# Designing a minibinder for a cyclic nucleotide-binding protein

The target is a cyclic nucleotide-binding domain-containing protein from Alphaproteobacteria.

Target sequence: MDRKTLLKKVDEVDFFNEFSSEERAWFCDNKMFCSYEDGKKIIVEGAQDRTFYVVIDGTVTVTKNSVPNEVLAHLGPGAVFGEIAHFARQQRATNVLAQGKVLVFRLEHDLFKKLPADVKLKINHQAMAVLMHRLESKKNERK

Starting binder sequence: SSPPEDYLYKKIIKVLGPIAYEAADEQATKDEVVRLLKEFEKVDAKDAEPILDQIGAILKKELGF

Here is the predicted structure of the unmutated complex.
């Protein structure tokens, strides 16, 4: 995918709204966007890695080994996953797999630690906003 | 950990703790979050990581993928 097409897709994803166009271009130029082919496991249940992801294009599915025939969620563009492991050391609770070809923002923990402080703050702010959105959705389901 | 990391743990727990409390369906889980937040108030920021990990486990159960 060329740089211009990639940046256009990134501009459509709310996670990046607080980042400048220069910061978005920097993420592109530093290979923080990855493609996965159909059926690839992006997250493996039980793994210890702390990598954080945002779906840019395509769909991922969420499964658990205890119920392997059940898809627990379908996540499309703008969805964030892996954010709990980003904040706190956790084993991965689920598998996350590409359904068709998927483009993601991929933030490895070692790279996060090296980012400028203002960029780290923006990433953490957006990741915490995702958890707040999930809480609001859960409250609505309780009603 | 360095002073910037200590500050980060405190900021994260102050946001994630209330989220975990409100996400919990069971009173026992809400009570555990309160206990963890009280414990957090007693420790130095450098010792906060185990508390964040326990809040993280609750968030993962209630909200996580």
């Amino acid at each position: 995918m060329d740089r211009k097409t990639l940046l256009k897709k990134v501009d459509e994803v709310d996670f990046f709204n607080e980042f400048s166009s220069e910061e978005r271009a920097w993420f592109c130029d530093n290979k923080m966007f990855c493609s996965y082919e159909d059926g690839k496991k992006i997250i493996v249940e039980g793994a210890q890695d702390r990598t954080f992801y945002v779906v840019i294009d395509g769909t991922v599915t969420v499964t658990k080994n205890s119920v392997p025939n059940e898809v627990l969620a379908h996540l499309g563009p703008g969805a964030v996953f892996g954010e709990i492991a980003h904040f706190a050391r956790q084993q991965r609770a689920t598998n996350v797999l590409a359904q068709g070809k998927v483009l993601v923002f991929r933030l490895e923990h070692d790279l996060f630690k090296k980012l400028p402080a203002d960029v780290k703050l923006k990433i953490n702010h957006q990741a915490m906003a995702v958890l707040m959105h999930r809480l609001e959705s859960k409250k609505n389901e309780r009603k | 950990s360095s002073p910037p990391e200590d500050y980060l743990y405190k900021k994260i727990i102050k946001v994630l703790g209330p989220i975990a409390y409100e996400a919990a369906d069971e009173q026992a889980t809400k009570d555990e979050v309160v206990r963890l937040l009280k414990e957090f108030e007693k420790v130095d920021a450098k010792d906060a990581e185990p508390i964040l990990d326990q809040i993280g486990a609750i968030l993962k159960k209630e909200l996580g993928f």

All structures and binding outcomes here are computed predictions, and none has been tested by experiment.

## The binder's first and third helices

Step 1. What does Gly56Tyr + Ala57Leu do in helix 3?

Result: Predicted binding is much weaker, so the starting design stays. The small original residues only graze the target, Gly56 near its Ile84, Ala88 and Gln90, and Ala57 near its Gln90. The variant cannot be placed reliably, perhaps because there is no room for the added bulk.

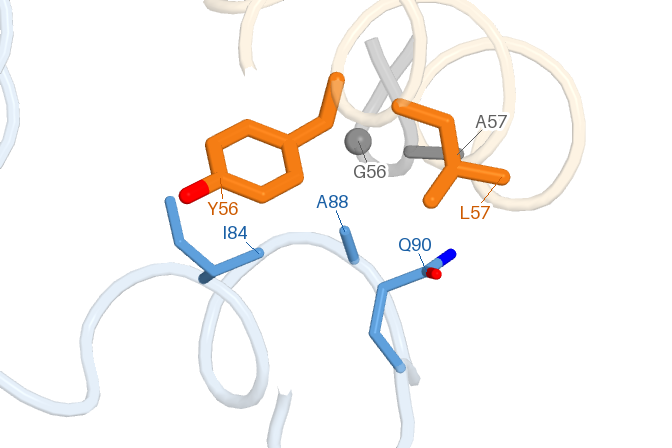
Gly56Tyr + Ala57Leu, with old side chains in gray, new ones in orange, and target Ile84, Ala88 and Gln90 in blue. In every panel, a dashed line is a polar contact in that particular model; some don't hold up in repeat predictions, and the text doesn't count them.

Step 2. How does Ile12Thr fare in helix 1?

Result: The modelled interaction gets stronger, and the substitution is kept. Isoleucine rests against target Phe87, while threonine touches both Phe87 and Met128. Its smaller branched side chain may let the helix settle more snugly. Binder Asp53 also gains contact with target Arg89.

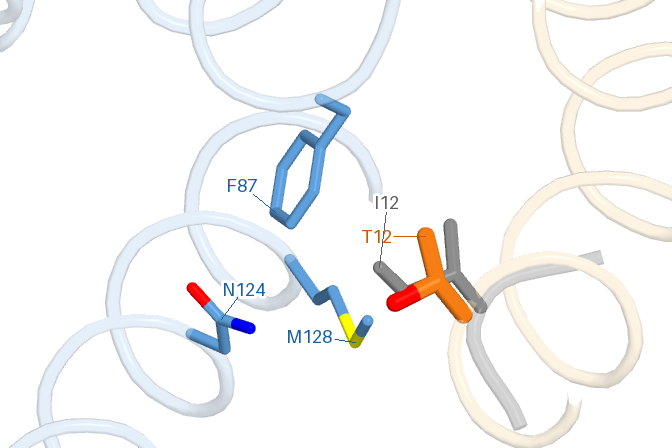
Ile12Thr beside target Phe87, Asn124 and Met128.

Step 3. What happens with Glu49Gln + Lys60Gln in helix 3?

Result: Predicted affinity is higher, and both are carried forward. Position 49 trades its salt bridge with target Arg89 for simple contact, while binder Asp53 takes up a bridge to that arginine. Gln60 loses lysine's hydrogen bond to the target's Gln91 backbone and lies against its Ile84 and Ala93. The new charge pairing may help, but neither substitution can be credited alone.

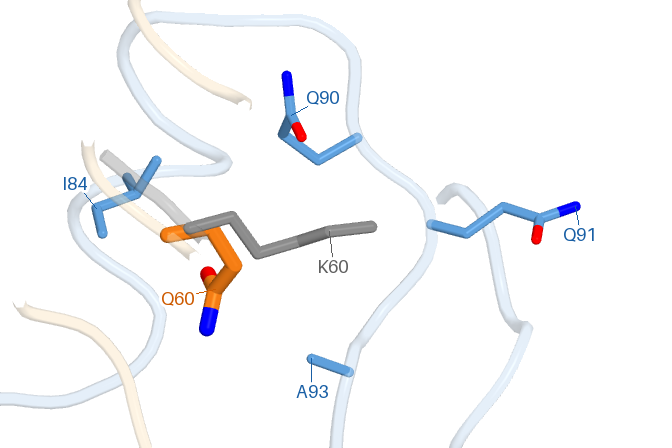
Lys60Gln with target Ile84, Gln90, Gln91 and Ala93.

## The binder's loops and neighboring helices

Step 4. What comes of Asp53Trp + Phe65Leu, in helix 3 and the tail?

Result: The pair underperforms the best design so far in silico and is dropped. Tryptophan leans on target Ala88 and Arg89 but loses aspartate's salt bridge and its hydrogen bond to the Arg89 backbone. Leu65 gains a backbone hydrogen bond to target Thr94, yet no longer reaches the nonpolar Val62 and Ala73 there. Either loss could matter.

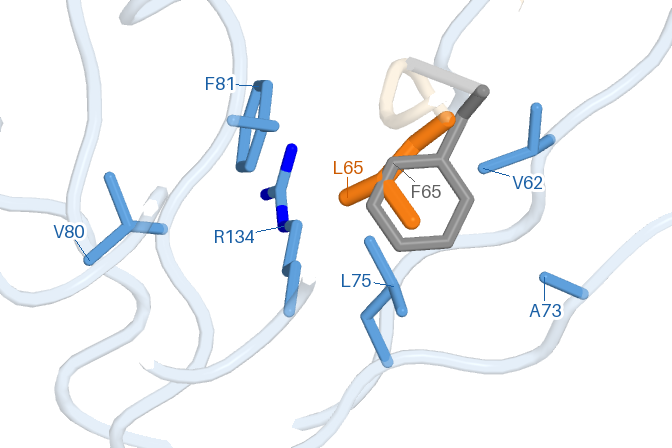
Phe65Leu among target Val62, Ala73, Leu75 and Arg134.

Step 5. How about Glu5Phe + Ala24Pro, in helix 1 and the following loop?

Result: This comes out far behind in the prediction and is set aside. Glu5 has no consistent partner at this stage, while the Ala24 backbone hydrogen-bonds to target Arg142. The variant has no dependable binding position. Proline may distort the loop, though the phenylalanine could also contribute.

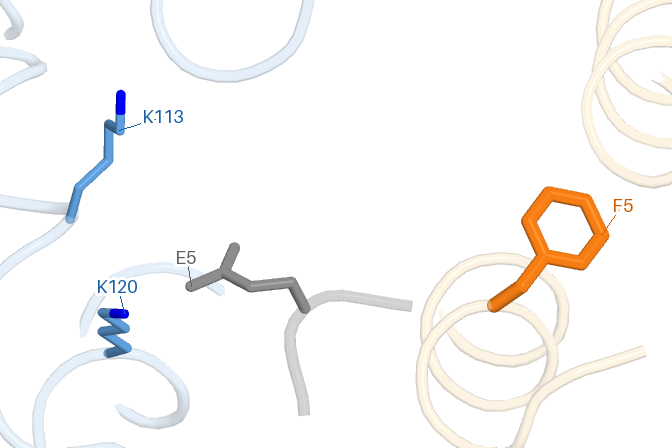
Glu5Phe, with the variant laid onto the earlier pose, near target Lys113 and Lys120.

Step 6. Where does Asp25Ala + Gln60Met, in that loop and helix 3, lead?

Result: Predicted affinity is far lower, and neither is kept. Asp25 forms salt bridges with target Lys138 and Arg142, whereas alanine merely touches Arg142. Met60 keeps target Ile84 but exchanges Ala93 for Gln90. Removing an acid from this positive patch is a plausible cost, and binder Glu22 also loses its hydrogen bond to target Arg142.

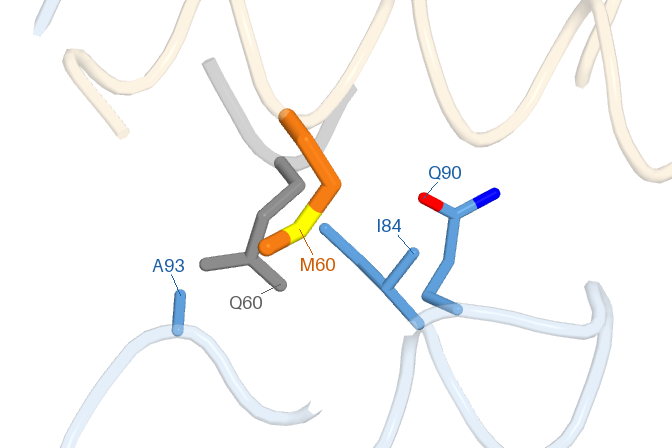
Gln60Met alongside target Ile84, Gln90 and Ala93.

## Along the binder's helical faces

Step 7. What does Gln49Trp + Gln60Met do in helix 3?

Result: The modelled interaction gets weaker, so both glutamines stay. Despite its size, Trp49 only brushes target Arg89, which glutamine lay against. Met60 touches target Gln90 as well as Ile84 and Ala93. Methionine appears in both this setback and the previous one, but its own effect is not isolated.

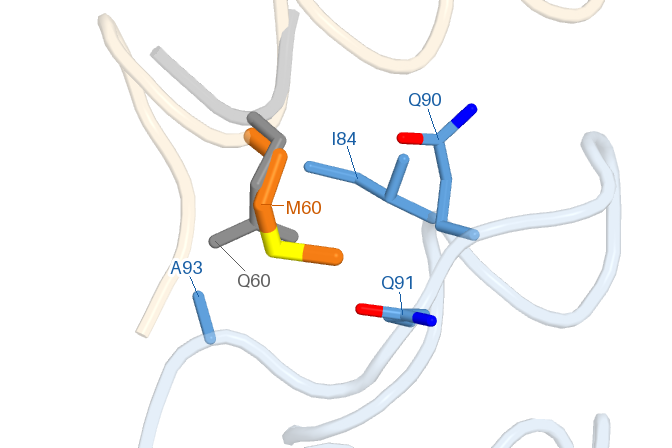
Gln60Met near target Ile84, Gln90, Gln91 and Ala93.

Step 8. How does helix 3 respond to Pro50Leu + Glu62Leu?

Result: Predicted binding is much weaker, and the pair is discarded. Pro50 only skims target Arg89, but Glu62 holds target Lys138 through a salt bridge and a backbone hydrogen bond. No reliable complex emerges for the variant. Leucine's inability to pair with a charge may be part of the reason.

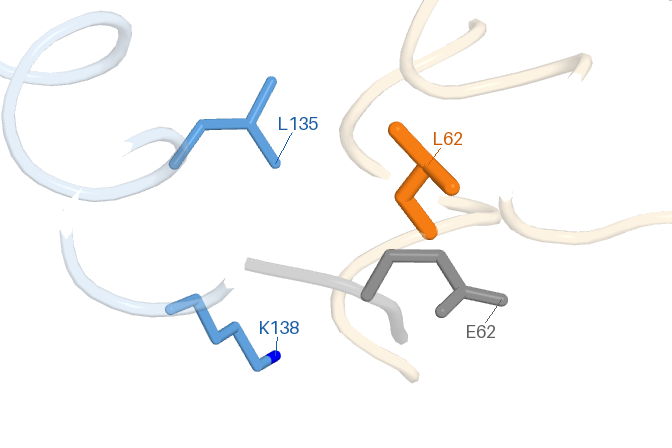
Glu62Leu next to target Leu135 and Lys138.

Step 9. And Pro50Ile + Asp53Trp, in the same helix?

Result: It underperforms by a wide margin in silico and is not adopted. Ile50 loses proline's faint contact with target Arg89, and Trp53 again gives up aspartate's polar bonds to that residue. Binder Thr12 and Leu52 also part from target Met128 and Phe87, respectively. Both variants replacing Pro50 fare poorly, so it may shape the helix, although each carries another substitution.

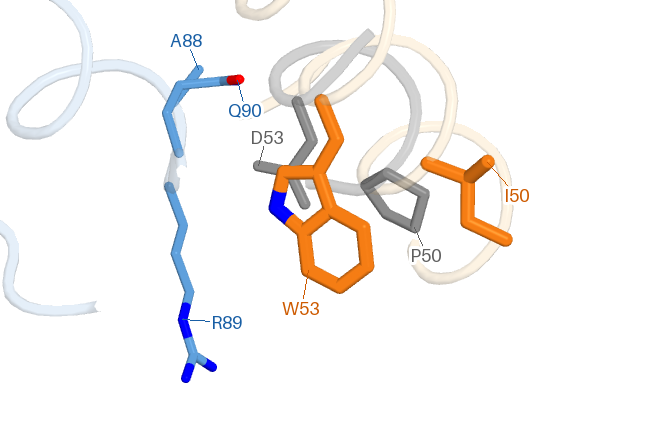
Pro50Ile + Asp53Trp facing target Ala88, Arg89 and Gln90.

Step 10. What is the effect of Leu8Gln in helix 1?

Result: Predicted affinity is essentially unchanged, and Leu8 stays. Leucine sits against target Leu121, which glutamine hardly reaches. That hydrophobic contact seems to contribute little.

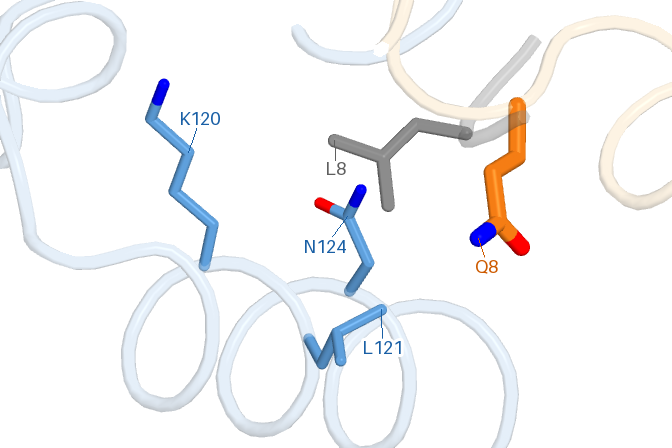
Leu8Gln with target Lys120, Leu121 and Asn124.

Step 11. What about Ala57Ser in helix 3?

Result: The prediction is about level with the best design so far, which keeps Ala57. Both small residues just graze target Gln90, and the added hydroxyl apparently finds no useful partner.

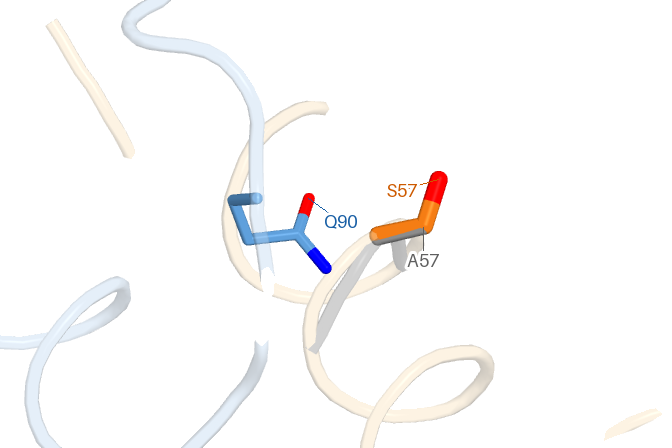
Ala57Ser beside target Gln90.

Step 12. How does Leu59Tyr fare in helix 3?

Result: The modelled interaction gets far weaker, so leucine remains. Tyrosine keeps the contact with target Ile84, reaches Leu131 and hydrogen-bonds to Glu83. However, binder Thr12 loses target Met128, and binder Leu16 loses target Phe87. The larger ring may shift the helices at a cost that the new contacts cannot repay.

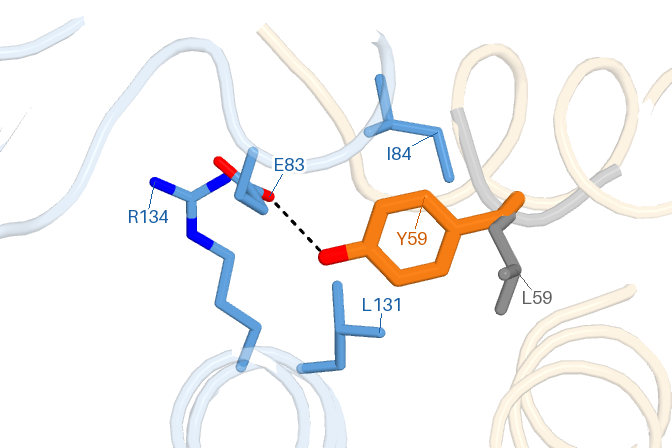
Leu59Tyr among target Glu83, Ile84, Leu131 and Arg134.

## Binder positions outside the contact surface

Step 13. What happens with Pro18Lys + Thr29Asp, in helices 1 and 2?

Result: The pair comes out ahead in the prediction and is kept. Neither position steadily touches the target, before or after. Binder Glu22 gains a salt bridge with target Lys139, while binder Ala23 and Glu62 lose backbone hydrogen bonds to target Lys138. These contacts do not clearly explain the gain. Removing a proline may steady helix 1, but Asp29 could matter too.

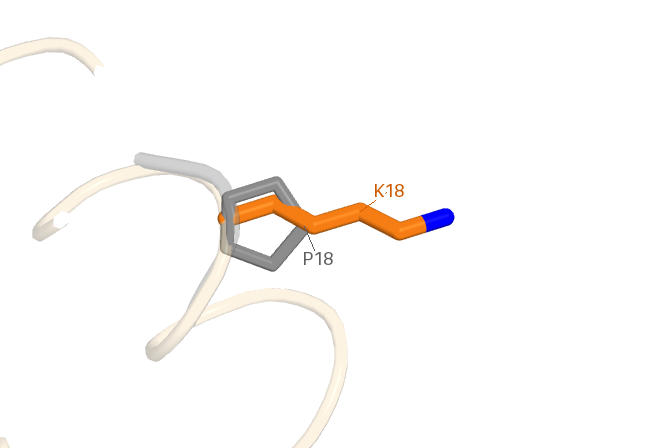
Pro18Lys, with no target residue close enough to draw.

## The target's charged and nonpolar patches

Step 14. What does Gly56Lys + Glu62Asp do in helix 3?

Result: Predicted binding is much weaker, and both are rejected. The binder adopts a different orientation, with Lys56 touching target Met132 and pairing with target Glu136. Asp62 lacks glutamate's bridge to target Lys138. As in step 1, a large residue at position 56 may not fit the original arrangement.

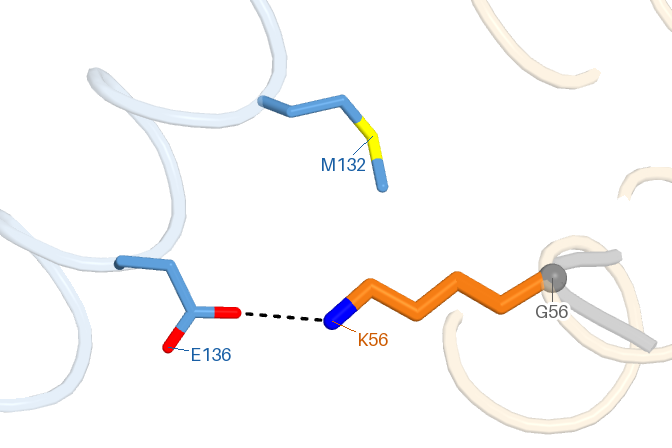
Gly56Lys, with the old binder laid onto the new pose, near target Met132 and Glu136.

Step 15. How about Leu16Phe + Phe65Tyr, in helix 1 and the tail?

Result: Predicted affinity is lower, so neither goes forward. Phe16 keeps target Phe87 and adds Met128 and Leu131. Tyr65 retains target Leu75, Thr94 and Arg134 but loses Val62. A hydroxyl may suit that nonpolar spot poorly, or Phe16 may crowd its neighbors.

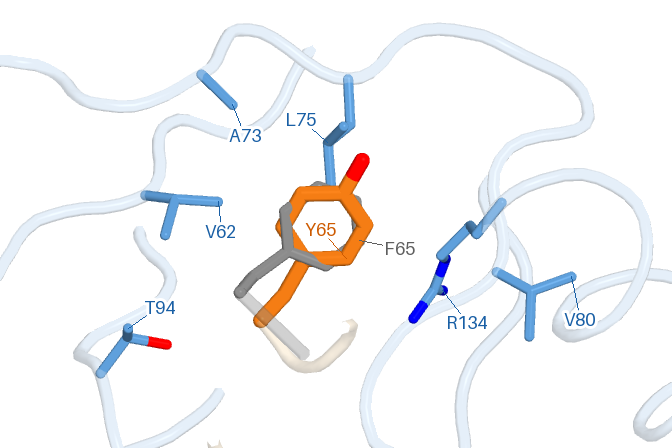
Phe65Tyr amid target Val62, Leu75, Thr94 and Arg134.

Step 16. What comes of Asp53Glu + Glu62Asp in helix 3?

Result: The swap comes out behind in the prediction and is dropped. Glu53 forms a salt bridge with target Arg89 but loses aspartate's hydrogen bond to its backbone. Asp62 still pairs with target Lys138 and adds a backbone hydrogen bond. Elsewhere, binder Glu5 loses a bridge to target Lys120, and binder Ile19 leaves target Leu131. Since the charges are unchanged, side-chain length probably matters at one or both positions.

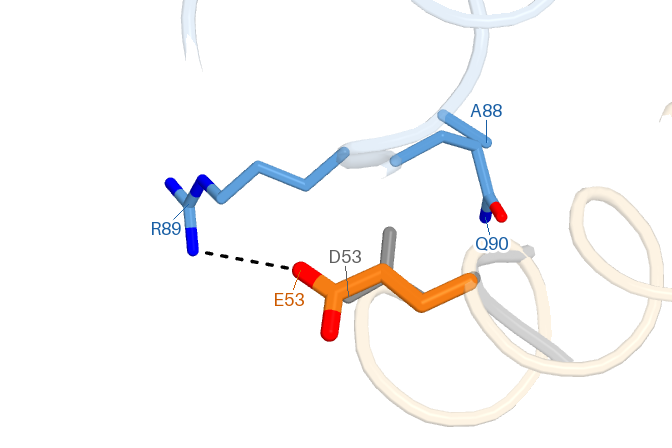
Asp53Glu facing target Ala88, Arg89 and Gln90.

## The whole interface

The best design overall comes from step 13 and carries Ile12Thr + Pro18Lys + Thr29Asp + Glu49Gln + Lys60Gln. Its predicted binding is far stronger than the starting design's, and its interface is modelled with confidence.

Final binder sequence: SSPPEDYLYKKTIKVLGKIAYEAADEQADKDEVVRLLKEFEKVDAKDAQPILDQIGAILQKELGF

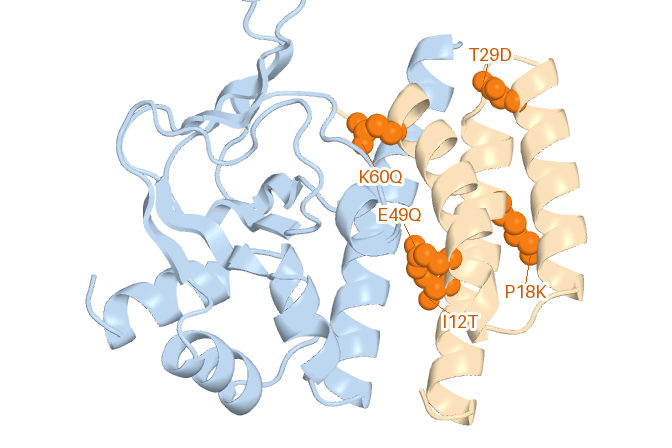
The final complex, with the target in pale blue, the binder in pale orange and the substituted side chains as orange spheres.

The predictions favor modest side chains against the target's nonpolar Ile84, Phe87, Met128, Leu131 and Leu135. The binder supplies Thr12, Val15, Leu16, Ile19, Leu52, Leu59 and Leu63, while its Phe65 reaches target Val62 and Leu75.

They also favor acids facing the target's positive charges: binder Glu22, Asp25 and Glu62 at the patch formed by target Lys138, Lys139 and Arg142, and a short Asp53 beside target Arg89. Glutamines at binder positions 49 and 60 are favored as a pair, as are Lys18 and Asp29 outside the contact surface. Positions 8 and 57 tolerate the polar residues tried.

The predictions argue against tyrosine at binder position 59. With less certainty, because the substitutions come in pairs, they also argue against bulk at 53 or 56, replacing Pro50 or Phe65, proline at 24, and removing the acids at 25 or 62.